The target is protein GrpE from the DPANN group.

Target sequence: MTCNCEKKEDNQENCMCEEKHEYLDDLKRLQAEFENFIKRSEKEKKYYIEYGVCEFMGKLVDLFDDLDRAMKIVRETGSGEMVQGLEMVYNNFKEILEKEGVKEIVANGCLLDPNLHEVLEVIEGKENYIIEELQKGYMFKDRLLRTAKVRVGKGENNEL

Starting minibinder sequence: NEEKREIVRELERILRMAERIRAGLRDVLAVFNFLIAALESKDDPSDDDKRRLRALERVIRYIERLLREINRLMEEIEDEIEEIENN

The predicted pose of the binder on its target:
Amino acid sequence: MTCNCEKKEDNQENCMCEEKHEYLDDLKRLQAEFENFIKRSEKEKKYYIEYGVCEFMGKLVDLFDDLDRAMKIVRETGSGEMVQGLEMVYNNFKEILEKEGVKEIVANGCLLDPNLHEVLEVIEGKENYIIEELQKGYMFKDRLLRTAKVRVGKGENNEL
Amino acid sequence: NEEKREIVRELERILRMAERIRAGLRDVLAVFNFLIAALESKDDPSDDDKRRLRALERVIRYIERLLREINRLMEEIEDEIEEIENN
Repeated sequence: MTCNCEKKEDNQENCMCEEKHEYLDDLKRLQAEFENFIKRSEKEKKYYIEYGVCEFMGKLVDLFDDLDRAMKIVRETGSGEMVQGLEMVYNNFKEILEKEGVKEIVANGCLLDPNLHEVLEVIEGKENYIIEELQKGYMFKDRLLRTAKVRVGKGENNEL
Repeated sequence: NEEKREIVRELERILRMAERIRAGLRDVLAVFNFLIAALESKDDPSDDDKRRLRALERVIRYIERLLREINRLMEEIEDEIEEIENN
């Protein structure tokens, strides 16, 4: 049906023109809805990928904790050959994690940030400052893999 | 589709990381087992030799546990890849 812009005695031309504008508005609305769907779909896709990868990366970081503990034992009690051998693997593991975007959360000497740190104990020290790191925390790119576990200062006159 | 392929590529990258770490742990384990054998073959071990043997035994147990855990993780990743590719 073509829009006839020639005037008639009734308001049929105005009705036809209003219908055309209504269709154009509907097309613009549909295009906007499609664009919003695309944006939402891409955001959900990115989240799904990052969530799945983040879980397995977290398990790798947990293995790094165990290797770090073994490294401490070897440095305290082992021979130079034991230290050199295990240290090479430890450094390689650390480098692999860093290259893939795993970064250690800075804790010692920092002001407590509940988004990055988890308080296990409150002890003597400057209020709300991290006094001791008990377990390292990590970020993977822009996502939290695990908080740093810390002891925080209670400040003056706090009682436990 | 493209989403599934991207997930698989990322999982394969993690799998390769785990494989490299596992290879390094196996190399260290082999060296430490050799050192244990050398220490155990001594006729008159010193107190230092005995301390080193105990430290080696503790560290070997840690490494063996790490190897079991990384093997399990690699299997979980392989299973996830297969599940994605079959759906």

Every structure and binding effect described here is predicted by computation, not measured.

Trial 1. The thing to know about R13W/V59S is that it weakens the predicted interaction. In the parent sequence, binder R13 on helix 1 forms a salt bridge with target E100, and V59 on helix 2 rests against target I73 and V74. Losing either the charge or the nonpolar contact could matter, but the variant cannot be placed reliably.

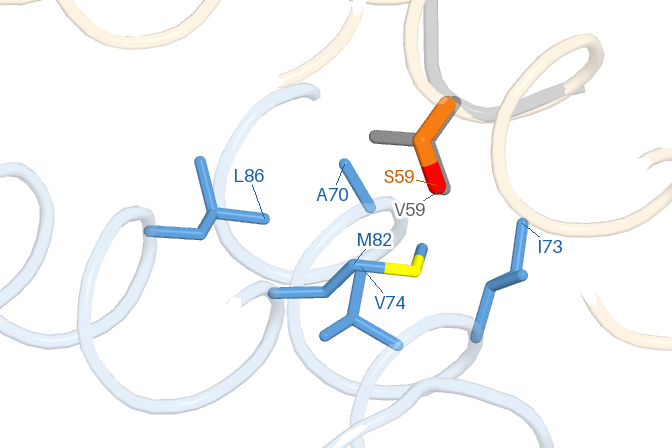
V59S overlaid on the parent pose near target I73, V74 and M82, with the old side chain gray, the new one orange and target residues blue. The close-ups each come from a single predicted structure, whose polar contacts are dashed; the description keeps to bonds found in a majority of the models.

Trial 2. Modelled engagement of the target by the L56Q/L66Q variant wanes. These helix 2 leucines originally touch target M82 and target D66 and L67, respectively. Polar glutamine probably suits such largely hydrophobic patches poorly, though there is no dependable pose to inspect.

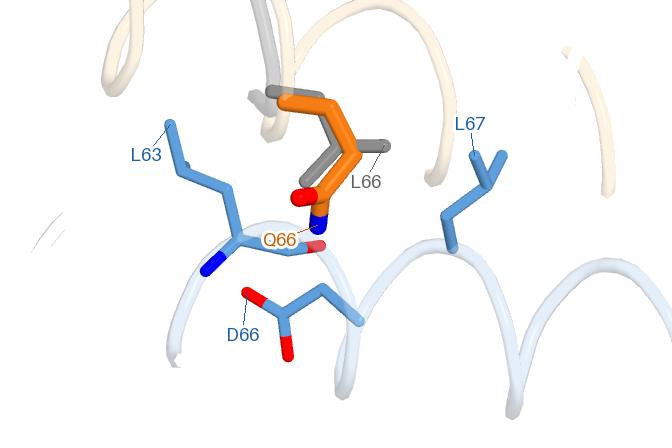
L66Q superimposed on the parent pose beside target L63, D66 and L67.

Trial 3. In simulations of the complex, the M17A variant is predicted to bind far more favorably than the parent sequence. The helix 1 methionine reaches target M57, L60, I96 and E100, whereas alanine only grazes the last two. Binder E3 and E10 gain salt bridges to target K45 and K141, respectively. The long side chain may have kept the helix from settling. M17A is carried forward.

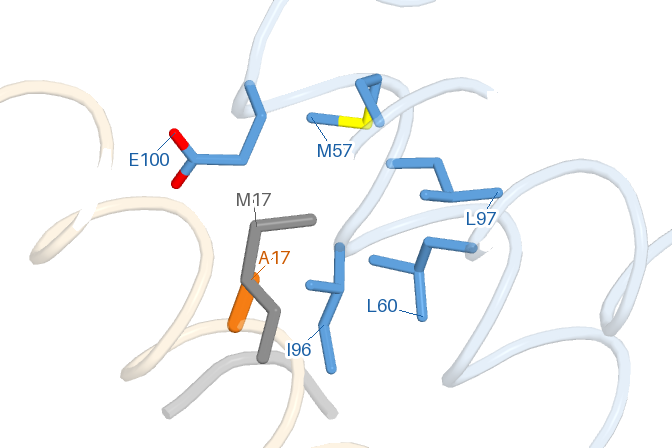
M17A among target M57, L60, I96 and E100.

Trial 4. E69I/L73V is likely detrimental to predicted binding. On helix 2, isoleucine keeps the contact with target L63 and removes a negative charge near target D66. Valine, however, reaches only target K59, where leucine also covered F56 and L60. That lost packing may outweigh any relief of repulsion.

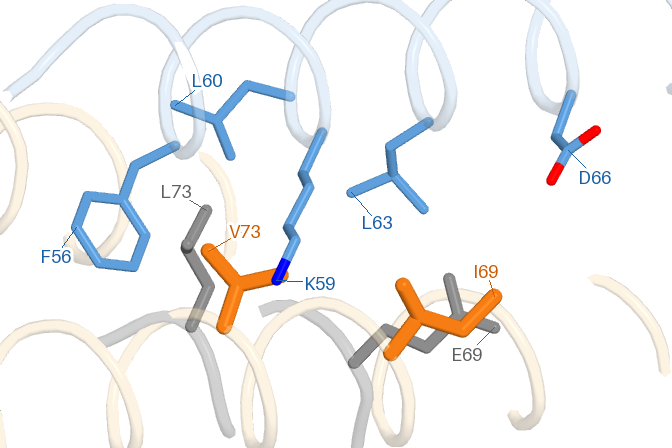
E69I and L73V facing target F56, K59, L60, L63 and D66.

Trial 5. Should L11F/R13A be adopted, the target is expected to be held more weakly. On helix 1, phenylalanine adds target Y48 and G52 to the leucine's contacts with target V53 and F56, while alanine gives up the salt bridge to target E100. Broader packing apparently fails to compensate, although the two effects are not separated.

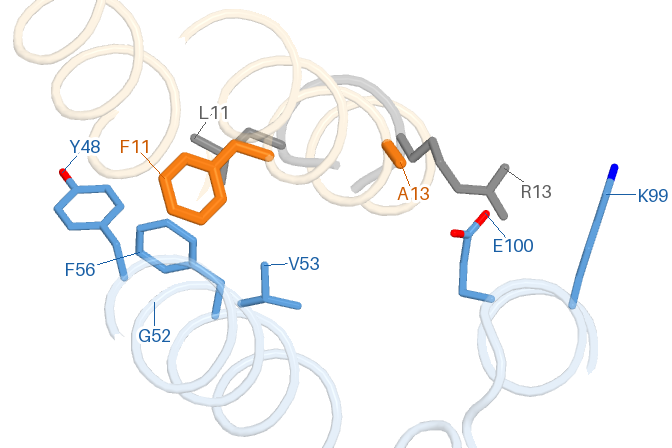
L11F and R13A with target Y48, G52, V53, F56 and E100.

Trial 6. Under R20Q/Y62N, computed affinity moves downward. Glutamine still touches target I96 and removes a positive charge near target K99. Binder Y62 hydrogen-bonds to the backbone of target D66 and L67 and lies against them and A70; the shorter asparagine merely brushes target A70 and I73, a plausible source of the loss.

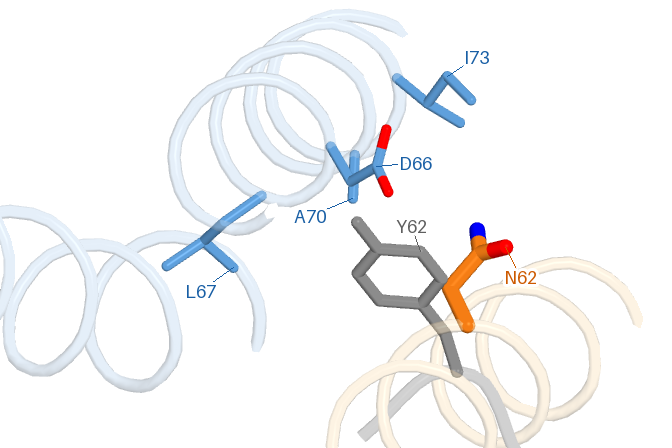
Y62N beside target D66, L67, A70 and I73.

Trial 7. A17V/E69S weakens the modelled interaction. Valine regains packing against target L60, I96 and E100, and serine keeps target L63 without the charge conflict at target D66. The contacts do not readily explain the decline, though it fits the idea that binder position 17 has little room.

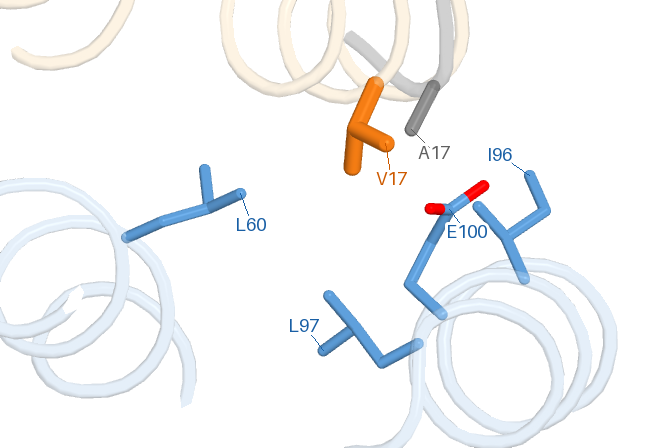
A17V near target L60, I96, L97 and E100.

Trial 8. Predicted engagement by the I14L/E76M variant falls. Leucine shifts binder position 14 from target V53 to F56 while retaining M57. Methionine still lies against target K59 but cannot replace the glutamate's salt bridge, and binder E10 loses its bridge to target K141. Poorer charge pairing may be responsible.

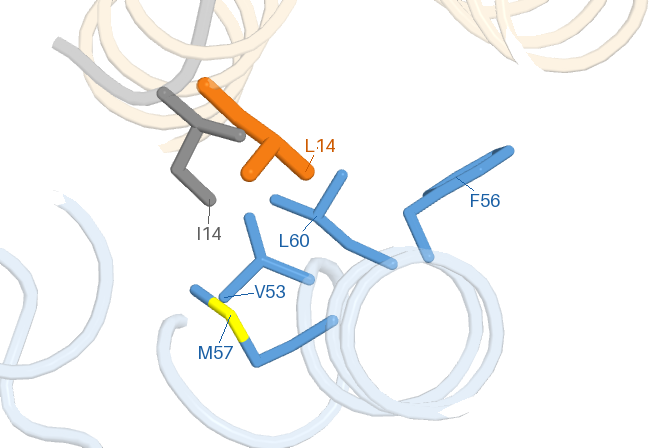
I14L among target V53, F56, M57 and L60.

Trial 9. In simulations, the R13Y/E69K variant is predicted to bind less favorably than the parent sequence. Lysine turns the repulsion with target D66 into a salt bridge, but tyrosine only leans on target E100, which arginine had paired with. Binder E10 now sits near that same acidic residue, so helix 1 may lose more than helix 2 gains.

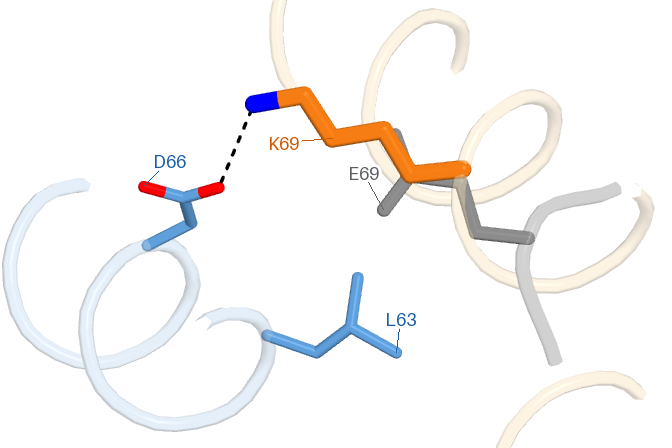
E69K next to target L63 and D66.

Trial 10. R13L/F32I is predicted to be strongly detrimental to binding. It removes both the charge that pairs with target E100 and the helix 1 ring that lies over target M82 and G85. No trustworthy pose emerges, leaving the new contacts unknown.

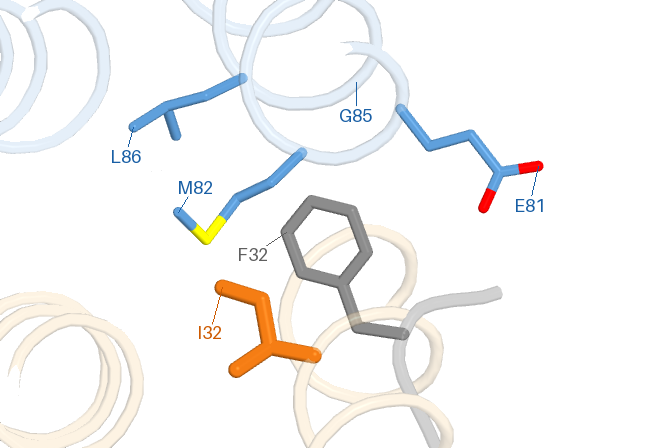
F32I with target E81, M82, G85 and L86.

Trial 11. Should F32V be adopted, the modelled hold on the target becomes much weaker. This mutation alone is enough to leave the binder without a reliable placement. Target G85 has no side chain, and a broad phenyl ring probably fills the space over it and beside target M82 as a short, branched residue cannot.

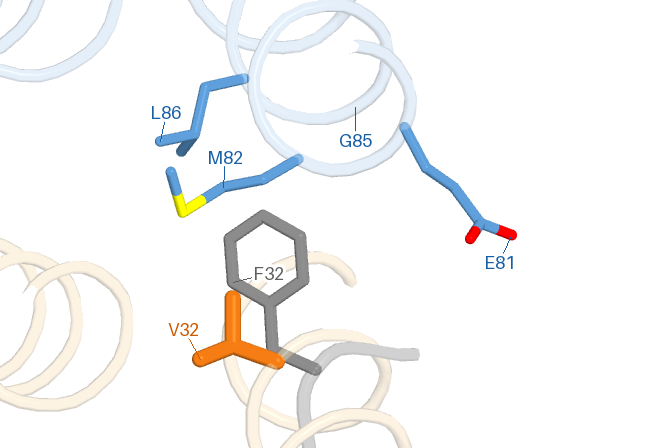
F32V with target E81, M82, G85 and L86.

Trial 12. Under I14V, predicted affinity hardly moves. Valine, one carbon smaller, keeps target M57 and lets go of V53, while binder R20 gains a salt bridge to target E100. These shifts may offset each other. The parent sequence still carries only M17A.

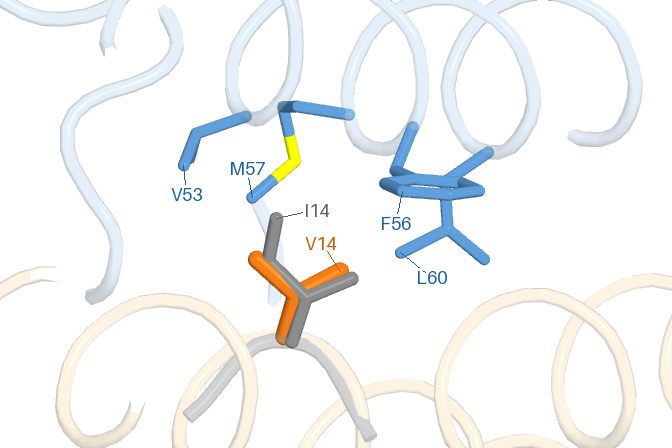
I14V among target V53, F56, M57 and L60.

Trial 13. The thing to know about E3R/L73I is that it strengthens the predicted interaction. At the start of helix 1, arginine exchanges a salt bridge with target K45 for one with E44, and lies along target K45 and Y48. Isoleucine retains target K59 and L60 but releases F56, which binder E76 now touches. Neither mutation can be credited alone, and both are carried forward.

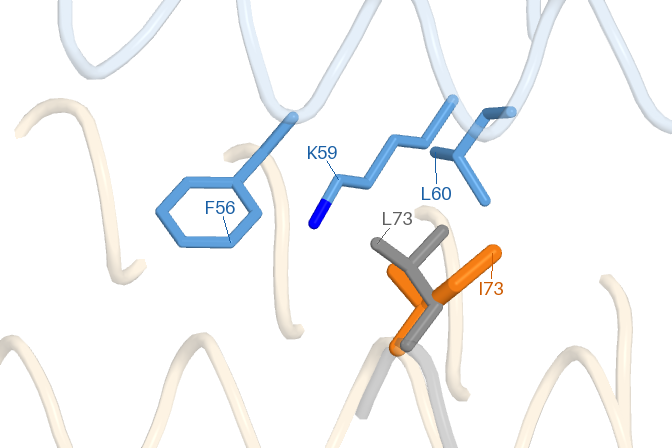
L73I facing target F56, K59 and L60.

Trial 14. Computed engagement by the L66Y/I70V variant wanes. Both helix 2 positions contact target L63 in the parent sequence. Tyrosine adds a hydrogen bond to its backbone and reaches target L67 and F93, but valine nearly loses touch with it, and binder R65 loses a salt bridge to target D66. The added bulk may come at the expense of neighboring contacts.

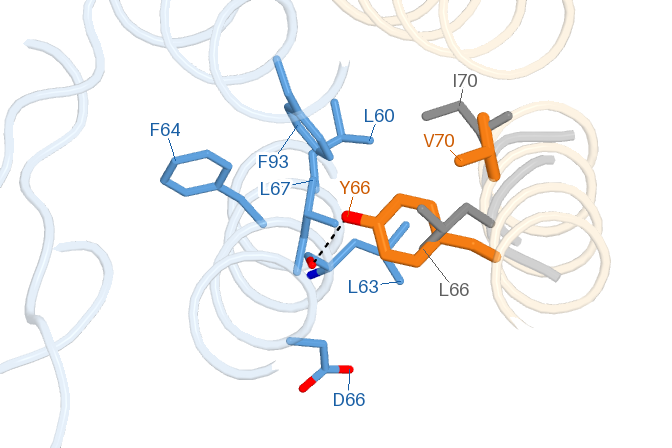
L66Y and I70V near target L63, D66, L67 and F93.

Trial 15. In simulations, the I14V/G24L variant is predicted to bind more favorably than the parent sequence. The helix 1 glycine scarcely meets target N92, whereas leucine spans target V89, N92 and F93, and generally favors a helix more. Valine trades target V53 for F56 and keeps M57. Since I14V alone was about neutral in the earlier background, G24L is the likelier cause. Both are carried forward.

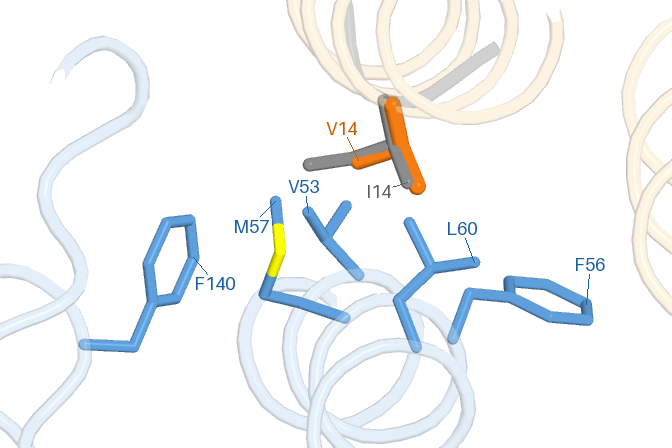
I14V with target V53, F56, M57, L60 and F140.

Trial 16. E69R/I73F is expected to be highly detrimental to binding. Arginine gains a salt bridge to target D66, and phenylalanine swaps target L63 for F56. On the other helix, binder A18 and L24 lose target L60 and F93, respectively, and binder R3 loses a bridge to target E42. The larger side chains may push the binder out of its seat.

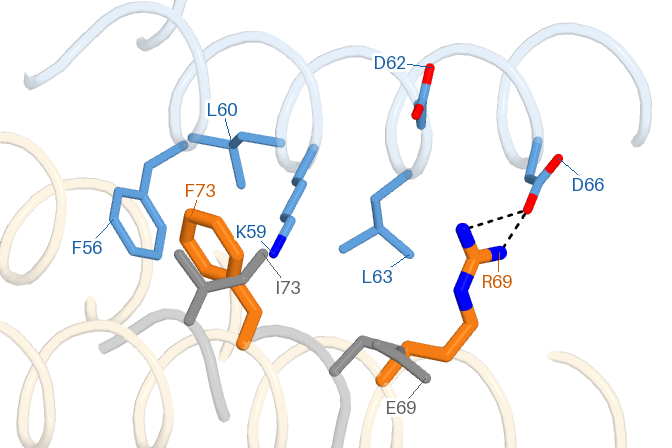
E69R and I73F facing target F56, K59, L60, L63 and D66.

Trial 17. Should A18E/F32H be adopted, the target is predicted to be held far more weakly. Glutamate brings a charge to where alanine meets target L60, and histidine puts a smaller, polar ring where phenylalanine covers target M82, G85 and L86. Both look mismatched to nonpolar surroundings, but the variant's pose is too uncertain to confirm this.

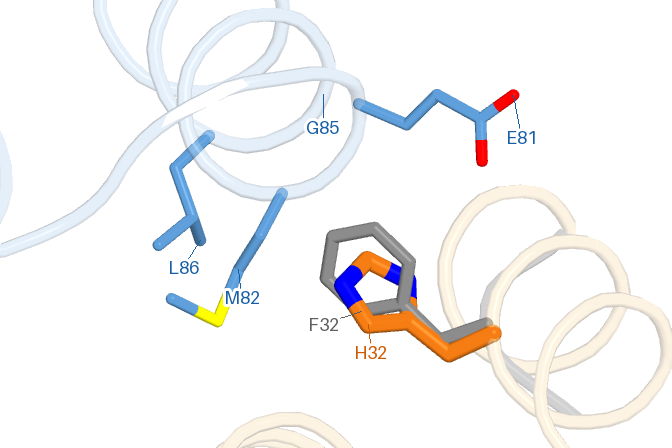
F32H overlaid on the parent pose near target E81, M82, G85 and L86.

Trial 18. Under R3M/Y62L, computed affinity stays about level. Methionine replaces the salt bridge to target E42 with packing against target K45 and Y48. Leucine keeps target A70 but forfeits the hydrogen bonds to target D66 and L67. Nonpolar contact may suffice at binder position 62, or one mutation may offset the other. Neither is kept.

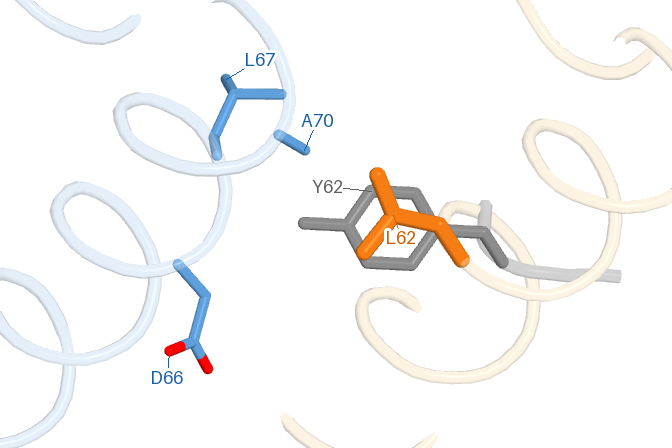
Y62L beside target D66, L67 and A70.

The best design overall is E3R/I14V/M17A/G24L/L73I, predicted to bind far better than the starting sequence, with a confidently modelled interface.

Final sequence: NERKREIVRELERVLRAAERIRALLRDVLAVFNFLIAALESKDDPSDDDKRRLRALERVIRYIERLLREINRIMEEIEDEIEEIENN

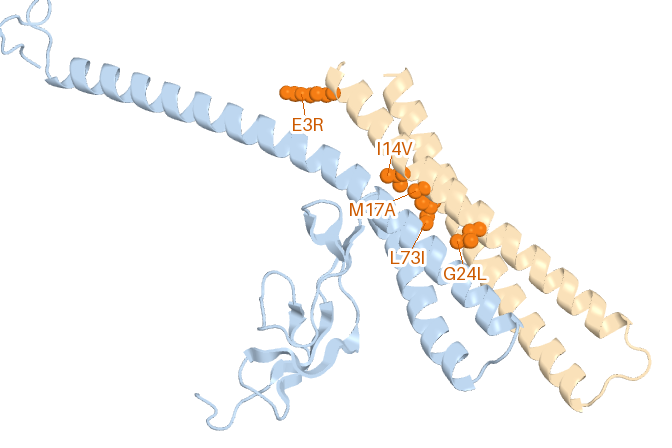
The final complex, with the target pale blue, the binder pale orange and the mutated side chains as orange spheres.

The predictions favor a binder that lays well-fitted nonpolar side chains along target F56, L60 and L63 and the stretch from target M82 to I96. On binder helix 1, the clearest preferences are a small alanine at 17 and phenylalanine at 32, with leucine probably helpful at 24 and either isoleucine or valine acceptable at 14. On helix 2, paired mutations suggest isoleucine at 70 and 73, leucine at 66, and tyrosine or leucine at 62. They also support keeping binder R13 and E76 opposite target E100 and K59.

The predictions disfavor shrinking binder F32 and, less certainly, adding bulk at 17 or 73 or placing polar residues on hydrophobic contacts. An extra contact is no guarantee of stronger modelled binding: both variants that pair binder position 69 with target D66 fare worse.